Reading a minibinder interface on an Enterococcus OsmC family protein

The surface covered by this binder, on an OsmC family protein from Enterococcus, is an exposed strand edge lying beside a helix. The helix offers mostly nonpolar side chains, while the strand carries a row of charged ones. Nothing here was measured: the structures were predicted, and every binding outcome was inferred from them.

Target sequence: MVLNLILYPFFINLTSHHLQYLLLASLGACKVIVARSFAKVQGINLNDIRVEIDGVLDPDGFIGKNKAAKIGYSAIVSKFYIEADNTDEEISDFIAFIDRTCPVADIIKNAPTTKSEIHKL

Starting binder sequence: NDNPENIETEDMVDVIPLDGEVLIIVIRFRRNKLTGGIRVRVRVVMRPAPKSEEQLQEEIEETIRQAHANDQ

A model of the two together, with the target as the first chain:
Amino acid sequence: MVLNLILYPFFINLTSHHLQYLLLASLGACKVIVARSFAKVQGINLNDIRVEIDGVLDPDGFIGKNKAAKIGYSAIVSKFYIEADNTDEEISDFIAFIDRTCPVADIIKNAPTTKSEIHKL
Amino acid sequence: NDNPENIETEDMVDVIPLDGEVLIIVIRFRRNKLTGGIRVRVRVVMRPAPKSEEQLQEEIEETIRQAHANDQ
Repeated sequence: MVLNLILYPFFINLTSHHLQYLLLASLGACKVIVARSFAKVQGINLNDIRVEIDGVLDPDGFIGKNKAAKIGYSAIVSKFYIEADNTDEEISDFIAFIDRTCPVADIIKNAPTTKSEIHKL
Repeated sequence: NDNPENIETEDMVDVIPLDGEVLIIVIRFRRNKLTGGIRVRVRVVMRPAPKSEEQLQEEIEETIRQAHANDQ
């Protein structure tokens, strides 16, 4: 069997509440891409990088059950797992560079202007 | 409340091809059935483009396995 895309029982399941993780997926992907794209220019001998994003969500805020509860994520934590032939200080500076350069992280930290237009059909 | 029997877990995988590489994204969604609390963990790795679909599947399985090993 040369092609078998279904070997693992964990695969799949999208529900409406799972759509919220797409933001976190974009954040993690953005950080990995920035790291790989800019490592050499930043003087980082990057051998490997993995990013984990942990998010905390209170469904009571979204459902409107508790008006004091935040509707969206109350916490988002980025964990960088990095292997590089650099000092700890150089790696720390690189992680700070990734965080300030990532467009998705900027959207989360500095909310853009938003507007909704209604086009009744 | 963190008793495993009270935790509902769902996983999703997405693979995004890039120029000569692939981005593997594993998402774990956990819900506490007693409290309703939700935790979402996303793991992202980038790997050289696999030579075959069998190699791609092995990379996906390894990424999932690492995510499980880091669960506390």

The 72-residue minibinder paired its third strand with that edge, making backbone hydrogen bonds from its Ile38, Val40, Val42 and Val44 to target Leu57, Gly55, Ile53 and Val51. In each round, a script made one or more swaps in the binder and the variant was compared with the parent, meaning the best design so far.

Round 1. For D11E/R41E, predicted binding worsened. Binder Arg41 had formed salt bridges with target Glu52 and Asp54, while binder Asp11 only grazed the target. The variant could not be placed reliably, so its contacts are unknown. Repulsion between the new Glu41 and those two acids is a plausible cause, though neither swap was tested alone.

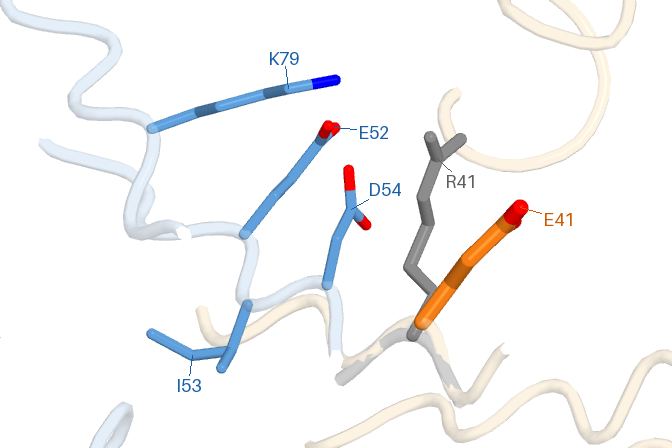
R41E near target Glu52, Asp54 and Lys79, with the old side chain in gray, the new one in orange and target residues in blue. Each close-up shows one of several predicted models, with close polar atoms joined by dashes; the text follows the consensus of the predictions, so the two can differ.

Round 2. In the M46Y/I64D variant, modelled recognition of the target was about equal to the parent's. Binder Met46 had rested against target Val32, Ile33 and Arg36, and tyrosine kept all but Ile33, suggesting that either bulky side chain could cover this patch. Position 64, in the binder's helix, had no lasting target contact before or after.

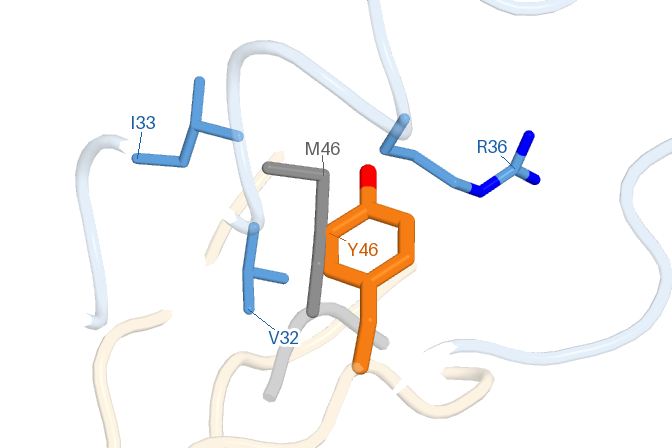
M46Y beside target Val32, Ile33 and Arg36.

Round 3. The prediction for L18R was essentially unaltered binding. Leu18, on the binder's first strand, had no regular partner, whereas arginine reached target Ile33. Binder Asp14 and Ile27 also settled against target Phe10, but the added contacts did not lift the ranking.

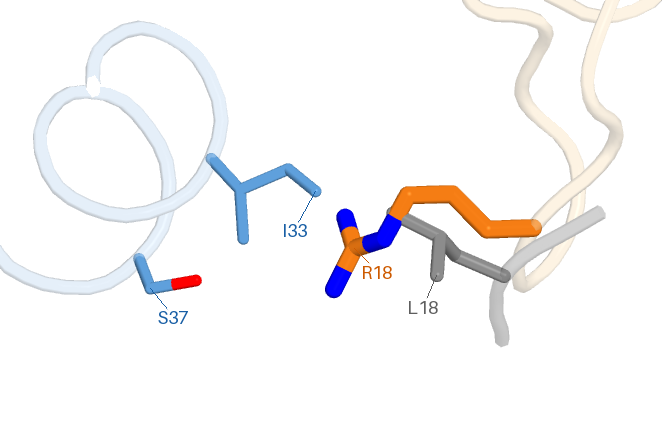
L18R with target Ile33 and Ser37.

Round 4. With E21R, computed binding held. Glu21, on the binder's second strand, had made no consistent contact, and arginine put a positive charge near target Arg36. Like charges repel, but long, flexible side chains can often turn toward water, which may have limited the cost.

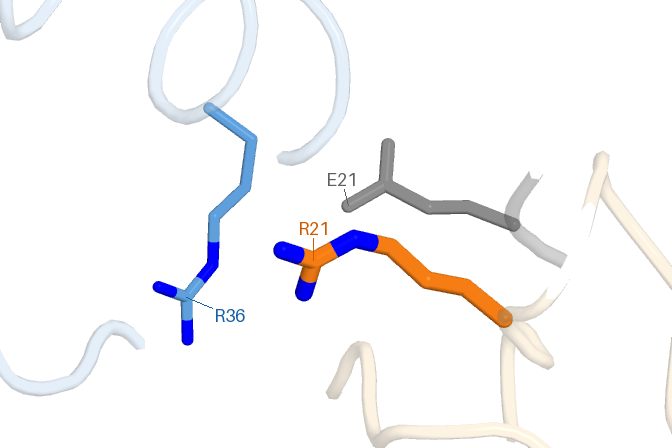
E21R and target Arg36.

Round 5. The E21M/R39H variant was predicted to recognize the target about as well as the parent. Binder Met21, like the glutamate before it, found no stable partner. On the third strand, histidine lay against target Val56 as Arg39 had, so that contact did not seem to need arginine. The starting design remained the parent.

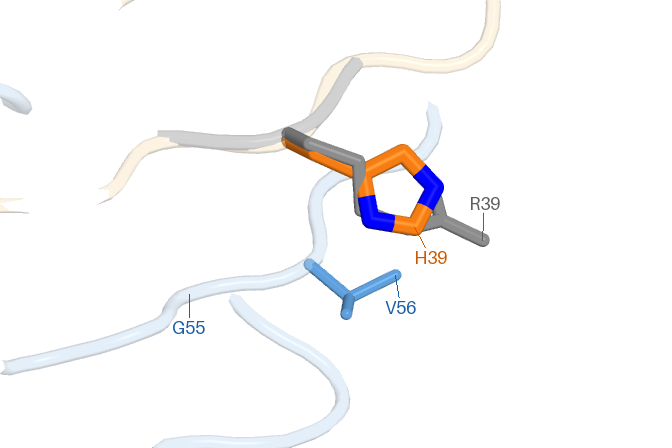
R39H next to target Gly55 and Val56.

Round 6. For G37I, the model returned improved binding. Gly37, early in the binder's third strand, had no side chain to offer, while isoleucine leaned on Asp58 in a target loop. Branched residues also favor strand geometry, so the gain may have come from the new contact, a firmer strand, or both. Elsewhere, binder Leu23 reached target Ile33, while binder Arg39 left target Val56 and binder Gln66 lost its hydrogen bond to target Arg50. G37I was carried forward.

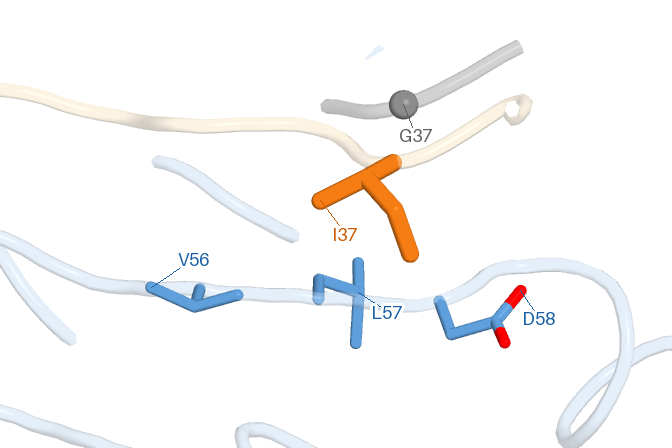
G37I alongside target Val56, Leu57 and Asp58.

Round 7. With D11I/F29R, predicted binding improved. Phe29, on the binder's second strand, had lain against target Tyr21. Arginine kept that contact and added a hydrogen bond, a pairing that suits tyrosine's combination of ring and hydroxyl. Binder position 11 had no steady partner in either form. Binder Leu23 also shifted from target Ile33 to Ala29, and Gln66 recovered its hydrogen bond. The credit cannot be assigned to either swap, and both entered the parent.

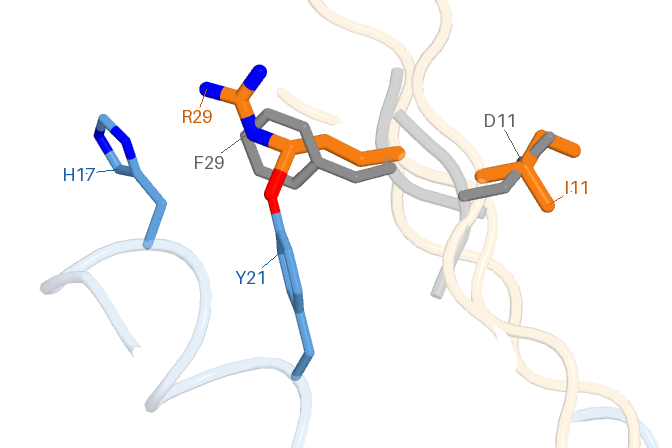
F29R and D11I with target His17 and Tyr21.

Round 8. In the I16V/R47K variant, computed recognition roughly matched the parent's. Neither isoleucine nor valine at binder position 16 engaged the target consistently, and Lys47 kept a positive charge near target Arg50, as arginine had. A salt bridge that binder Glu21 made with target Arg36 in this parent disappeared at no evident cost.

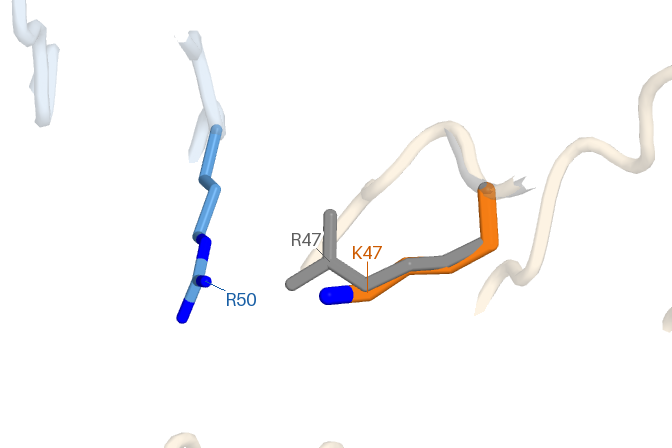
R47K near target Arg50, with the old binder overlaid on the new pose.

Round 9. The prediction for P17L was impaired binding. Pro17, on the binder's first strand, had only brushed target Asn4, and leucine made no lasting contact. These local contacts do not explain the drop. Proline restricts the backbone and may have helped shape the binder; farther away, binder Gln66 lost its hydrogen bond to target Arg50.

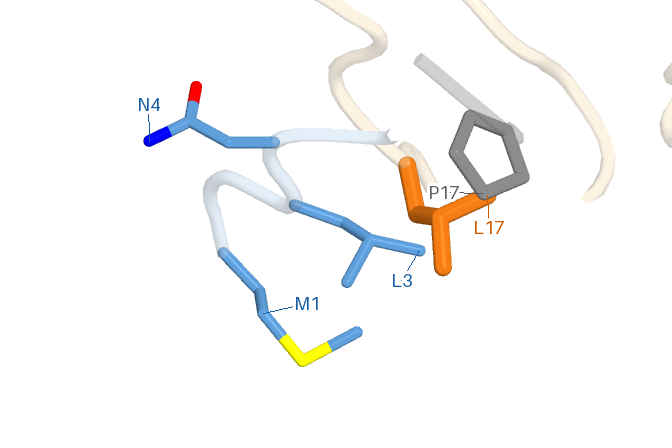
P17L with target Met1, Leu3 and Asn4.

Round 10. After L23M/R47H, modelled binding stayed about level. Binder Leu23 had touched target Ala29, and methionine extended that to Val32 and Ile33. Binder His47 eased the charge conflict with target Arg50 but hardly reached it. Meanwhile binder Ile25 came away from target Ala25, so gains and losses may have cancelled.

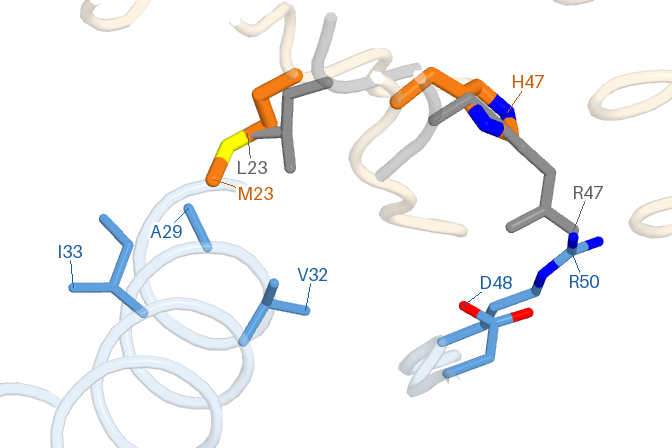
L23M and R47H among target Ala29, Val32, Ile33, Asp48 and Arg50.

Round 11. In the V42L variant, predicted recognition was poorer than in the parent. Binder Val42 sat midway along the paired strand, facing target Leu24 and Ala25. Leucine kept those contacts and the backbone hydrogen bond, and added packing against target Ile53. However, binder Leu23 and Val44 both lost target Ala29, as though one extra carbon had propped the sheet away from the helix.

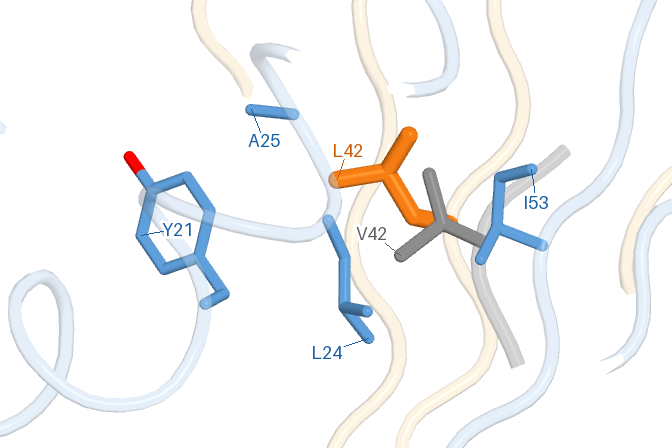
V42L facing target Tyr21, Leu24, Ala25 and Ile53.

Round 12. For E21R/N70H, the model gave weaker binding. Binder Glu21's salt bridge with target Arg36 became a meeting of two positive charges. In the binder's helix, Asn70 had skimmed target Glu52, Lys79 and Tyr81, and histidine held none of them. The charge reversal looks suspect, but it had been tolerated in round 4, in a parent without that bridge, and N70H may have mattered as much or more.

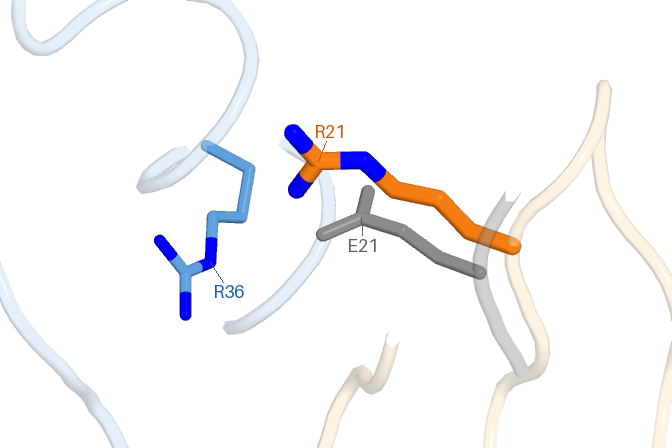
E21R by target Arg36, with the old binder superimposed on the new pose.

Round 13. With M12F/R29I/I37V, predicted binding held. Binder Met12 had touched target His18 and Tyr21, whereas phenylalanine touched Asn13 and His18. Binder Ile29 stayed against target Tyr21 without the hydrogen bond, and Val37 gave up target Asp58 for faint contact with Val56 and Leu57. Unless Phe12 compensated, neither lost interaction was essential. Valine's branching would also fit a strand-firming role at position 37.

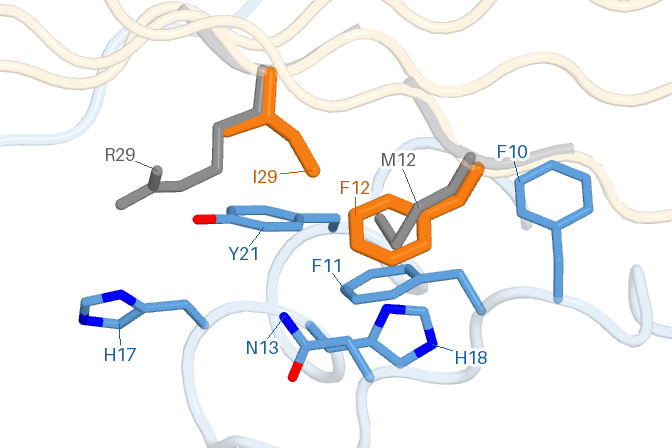
M12F and R29I with target residues including Asn13, His18 and Tyr21.

Round 14. The D14I/E21R/A69E variant was on a par with the parent in computed recognition. Binder Asp14 had rested on target Phe10, while isoleucine only grazed Phe10 and Leu22. Binder position 69 had no regular contact either way. Arg21 again replaced the salt bridge to target Arg36 with a like charge, suggesting that the bridge was dispensable and casting more suspicion on N70H in round 12.

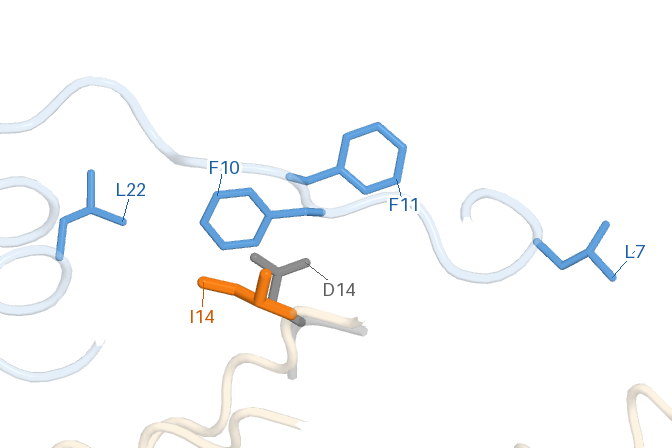
D14I near target Leu7, Phe10, Phe11 and Leu22.

Round 15. Modelling of V44L/N70I indicated impaired binding. Binder Val44 had fitted over target Gly28, Ala29 and Val32. Leucine kept the backbone hydrogen bond but lost Val32, and binder Leu23 and Ile25 lost target Ala29 and Ala25. That resembled the apparent crowding in round 11. Yet Ile70 also dropped asparagine's light contacts, so either swap could have been responsible.

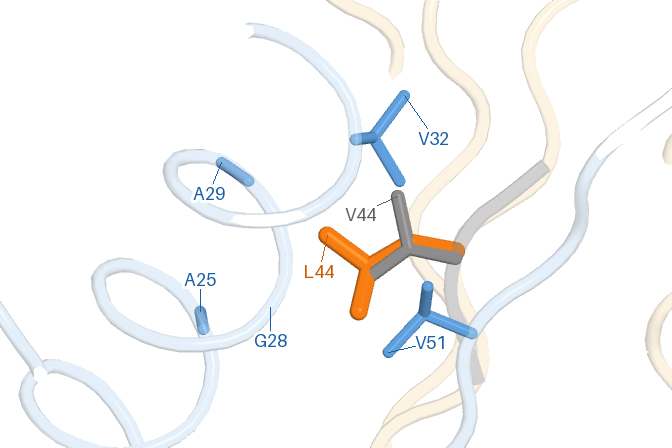
V44L with target Gly28, Ala29, Val32 and Val51.

Round 16. For D14I/R43V/Q66F, predicted binding improved. Binder Arg43 had formed a salt bridge with target Glu52 but also sat close to target Arg50; valine simply rested against Glu52. Binder Phe66 traded glutamine's hydrogen bond to Arg50 for packing against target Arg50 and Tyr81, and binder Glu62 gained a salt bridge to Arg50. That target arginine thus lost a repelling neighbor and acquired a ring and an opposite charge, a plausible source of the gain. Binder position 14 also moved from target Phe10 to Leu5 on becoming isoleucine. No swap was isolated, and all three were carried forward.

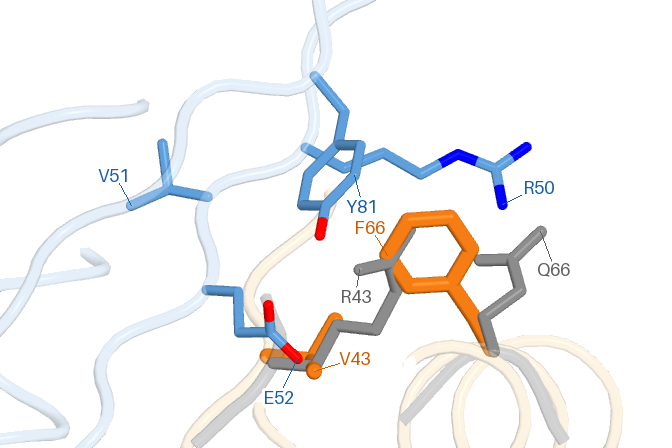
R43V and Q66F beside target Arg50, Glu52 and Tyr81.

Round 17. In the V42F variant, modelled recognition fell below that of the new parent. The ring kept valine's contacts and added packing against target Tyr21 and Ile53. Along the same binder strand, though, Val40 lost target Leu24, Val43 lost target Glu52 and Val44 lost target Ala29. The larger residue apparently made room at its neighbors' expense.

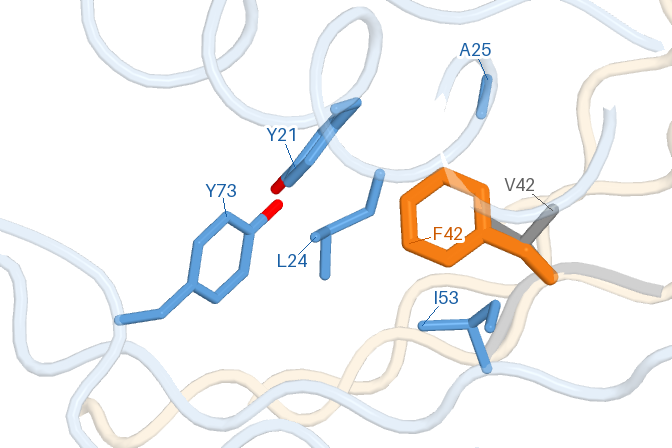
V42F among target Tyr21, Leu24, Ala25, Ile53 and Tyr73.

Round 18. The computed result for V42M was weaker binding. Methionine kept valine's contacts with target Leu24 and Ala25 and pressed against Ile53 too, but binder Leu23 and Val44 lost target Ala29, and binder Arg41 lost its salt bridge to target Glu52. Even a flexible side chain fared worse, pointing to size or the loss of valine's branching near the backbone.

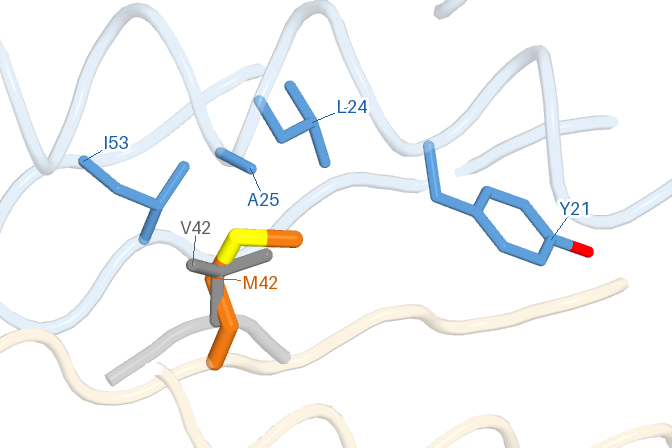
V42M with target Tyr21, Leu24, Ala25 and Ile53.

Round 19. With I16V/L23A/V40L, predicted binding worsened. Binder Val16 retained isoleucine's contact with target Leu3, but trimming Leu23 to alanine removed its contacts with target Ala29 and Val32. Binder Leu40 kept the backbone hydrogen bond and valine's packing against target Tyr21 and Leu24, adding Tyr73. Lost coverage at position 23 or extra bulk at 40 could each account for the result.

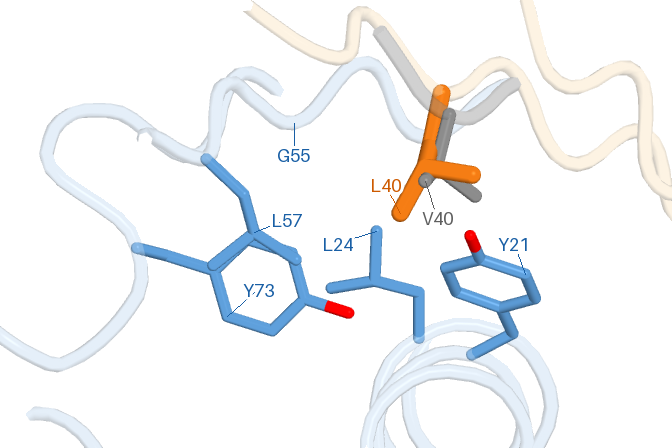
V40L near target Tyr21, Leu24, Gly55 and Tyr73.

The top-ranked design was the round 16 variant, carrying D11I/D14I/F29R/G37I/R43V/Q66F. It ranked far above the start in predicted binding, and its interface was modelled with confidence.

Final binder sequence: NDNPENIETEIMVIVIPLDGEVLIIVIRRRRNKLTGIIRVRVVVVMRPAPKSEEQLQEEIEETIRFAHANDQ

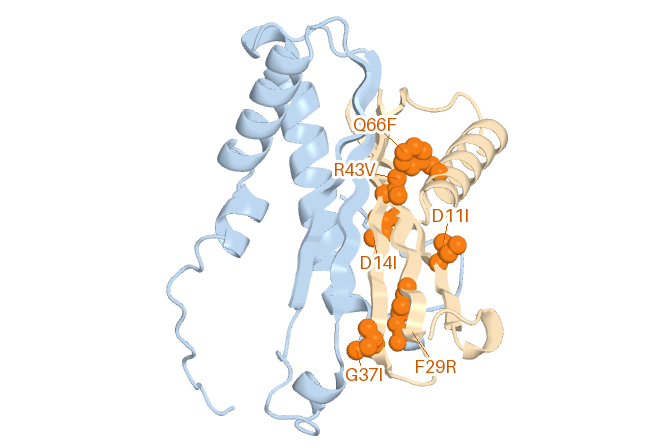
The whole final complex, with the target in pale blue, the binder in pale orange and side chains that differ from the start as orange spheres.

The predictions favored a binder strand paired along the target's edge, with Ile38, Val40, Val42 and Val44 supplying backbone hydrogen bonds and compact, branched, nonpolar side chains. The evidence was clearest at position 42, where leucine, phenylalanine and methionine each ranked below valine. Leucine at 40 or 44 also appeared in poorer variants, though only alongside other swaps. Around this core, binder Leu23, Ile25, Ile27 and Met46 gave the target helix a nonpolar cover, with methionine tolerated at 23 and tyrosine at 46. Position 37 did better with a branched residue than with glycine, and either arginine or isoleucine at 29 could lie against target Tyr21.

On the charged face, the favored arrangement put binder Arg41 across from target Glu52 and Asp54, and surrounded target Arg50 with a small neutral residue at binder position 43, an aromatic ring at 66 and an acid at 62. Binder positions 18, 21, 39 and 47 appeared more forgiving. The predictions argued against leucine in place of Pro17 and, less directly, against an acid at 41, alanine at 23 or replacing Asn70. Most consistently, they disfavored extra bulk where the paired strand meets the target helix, since contacts gained by one side chain there tended to come with losses among its neighbors.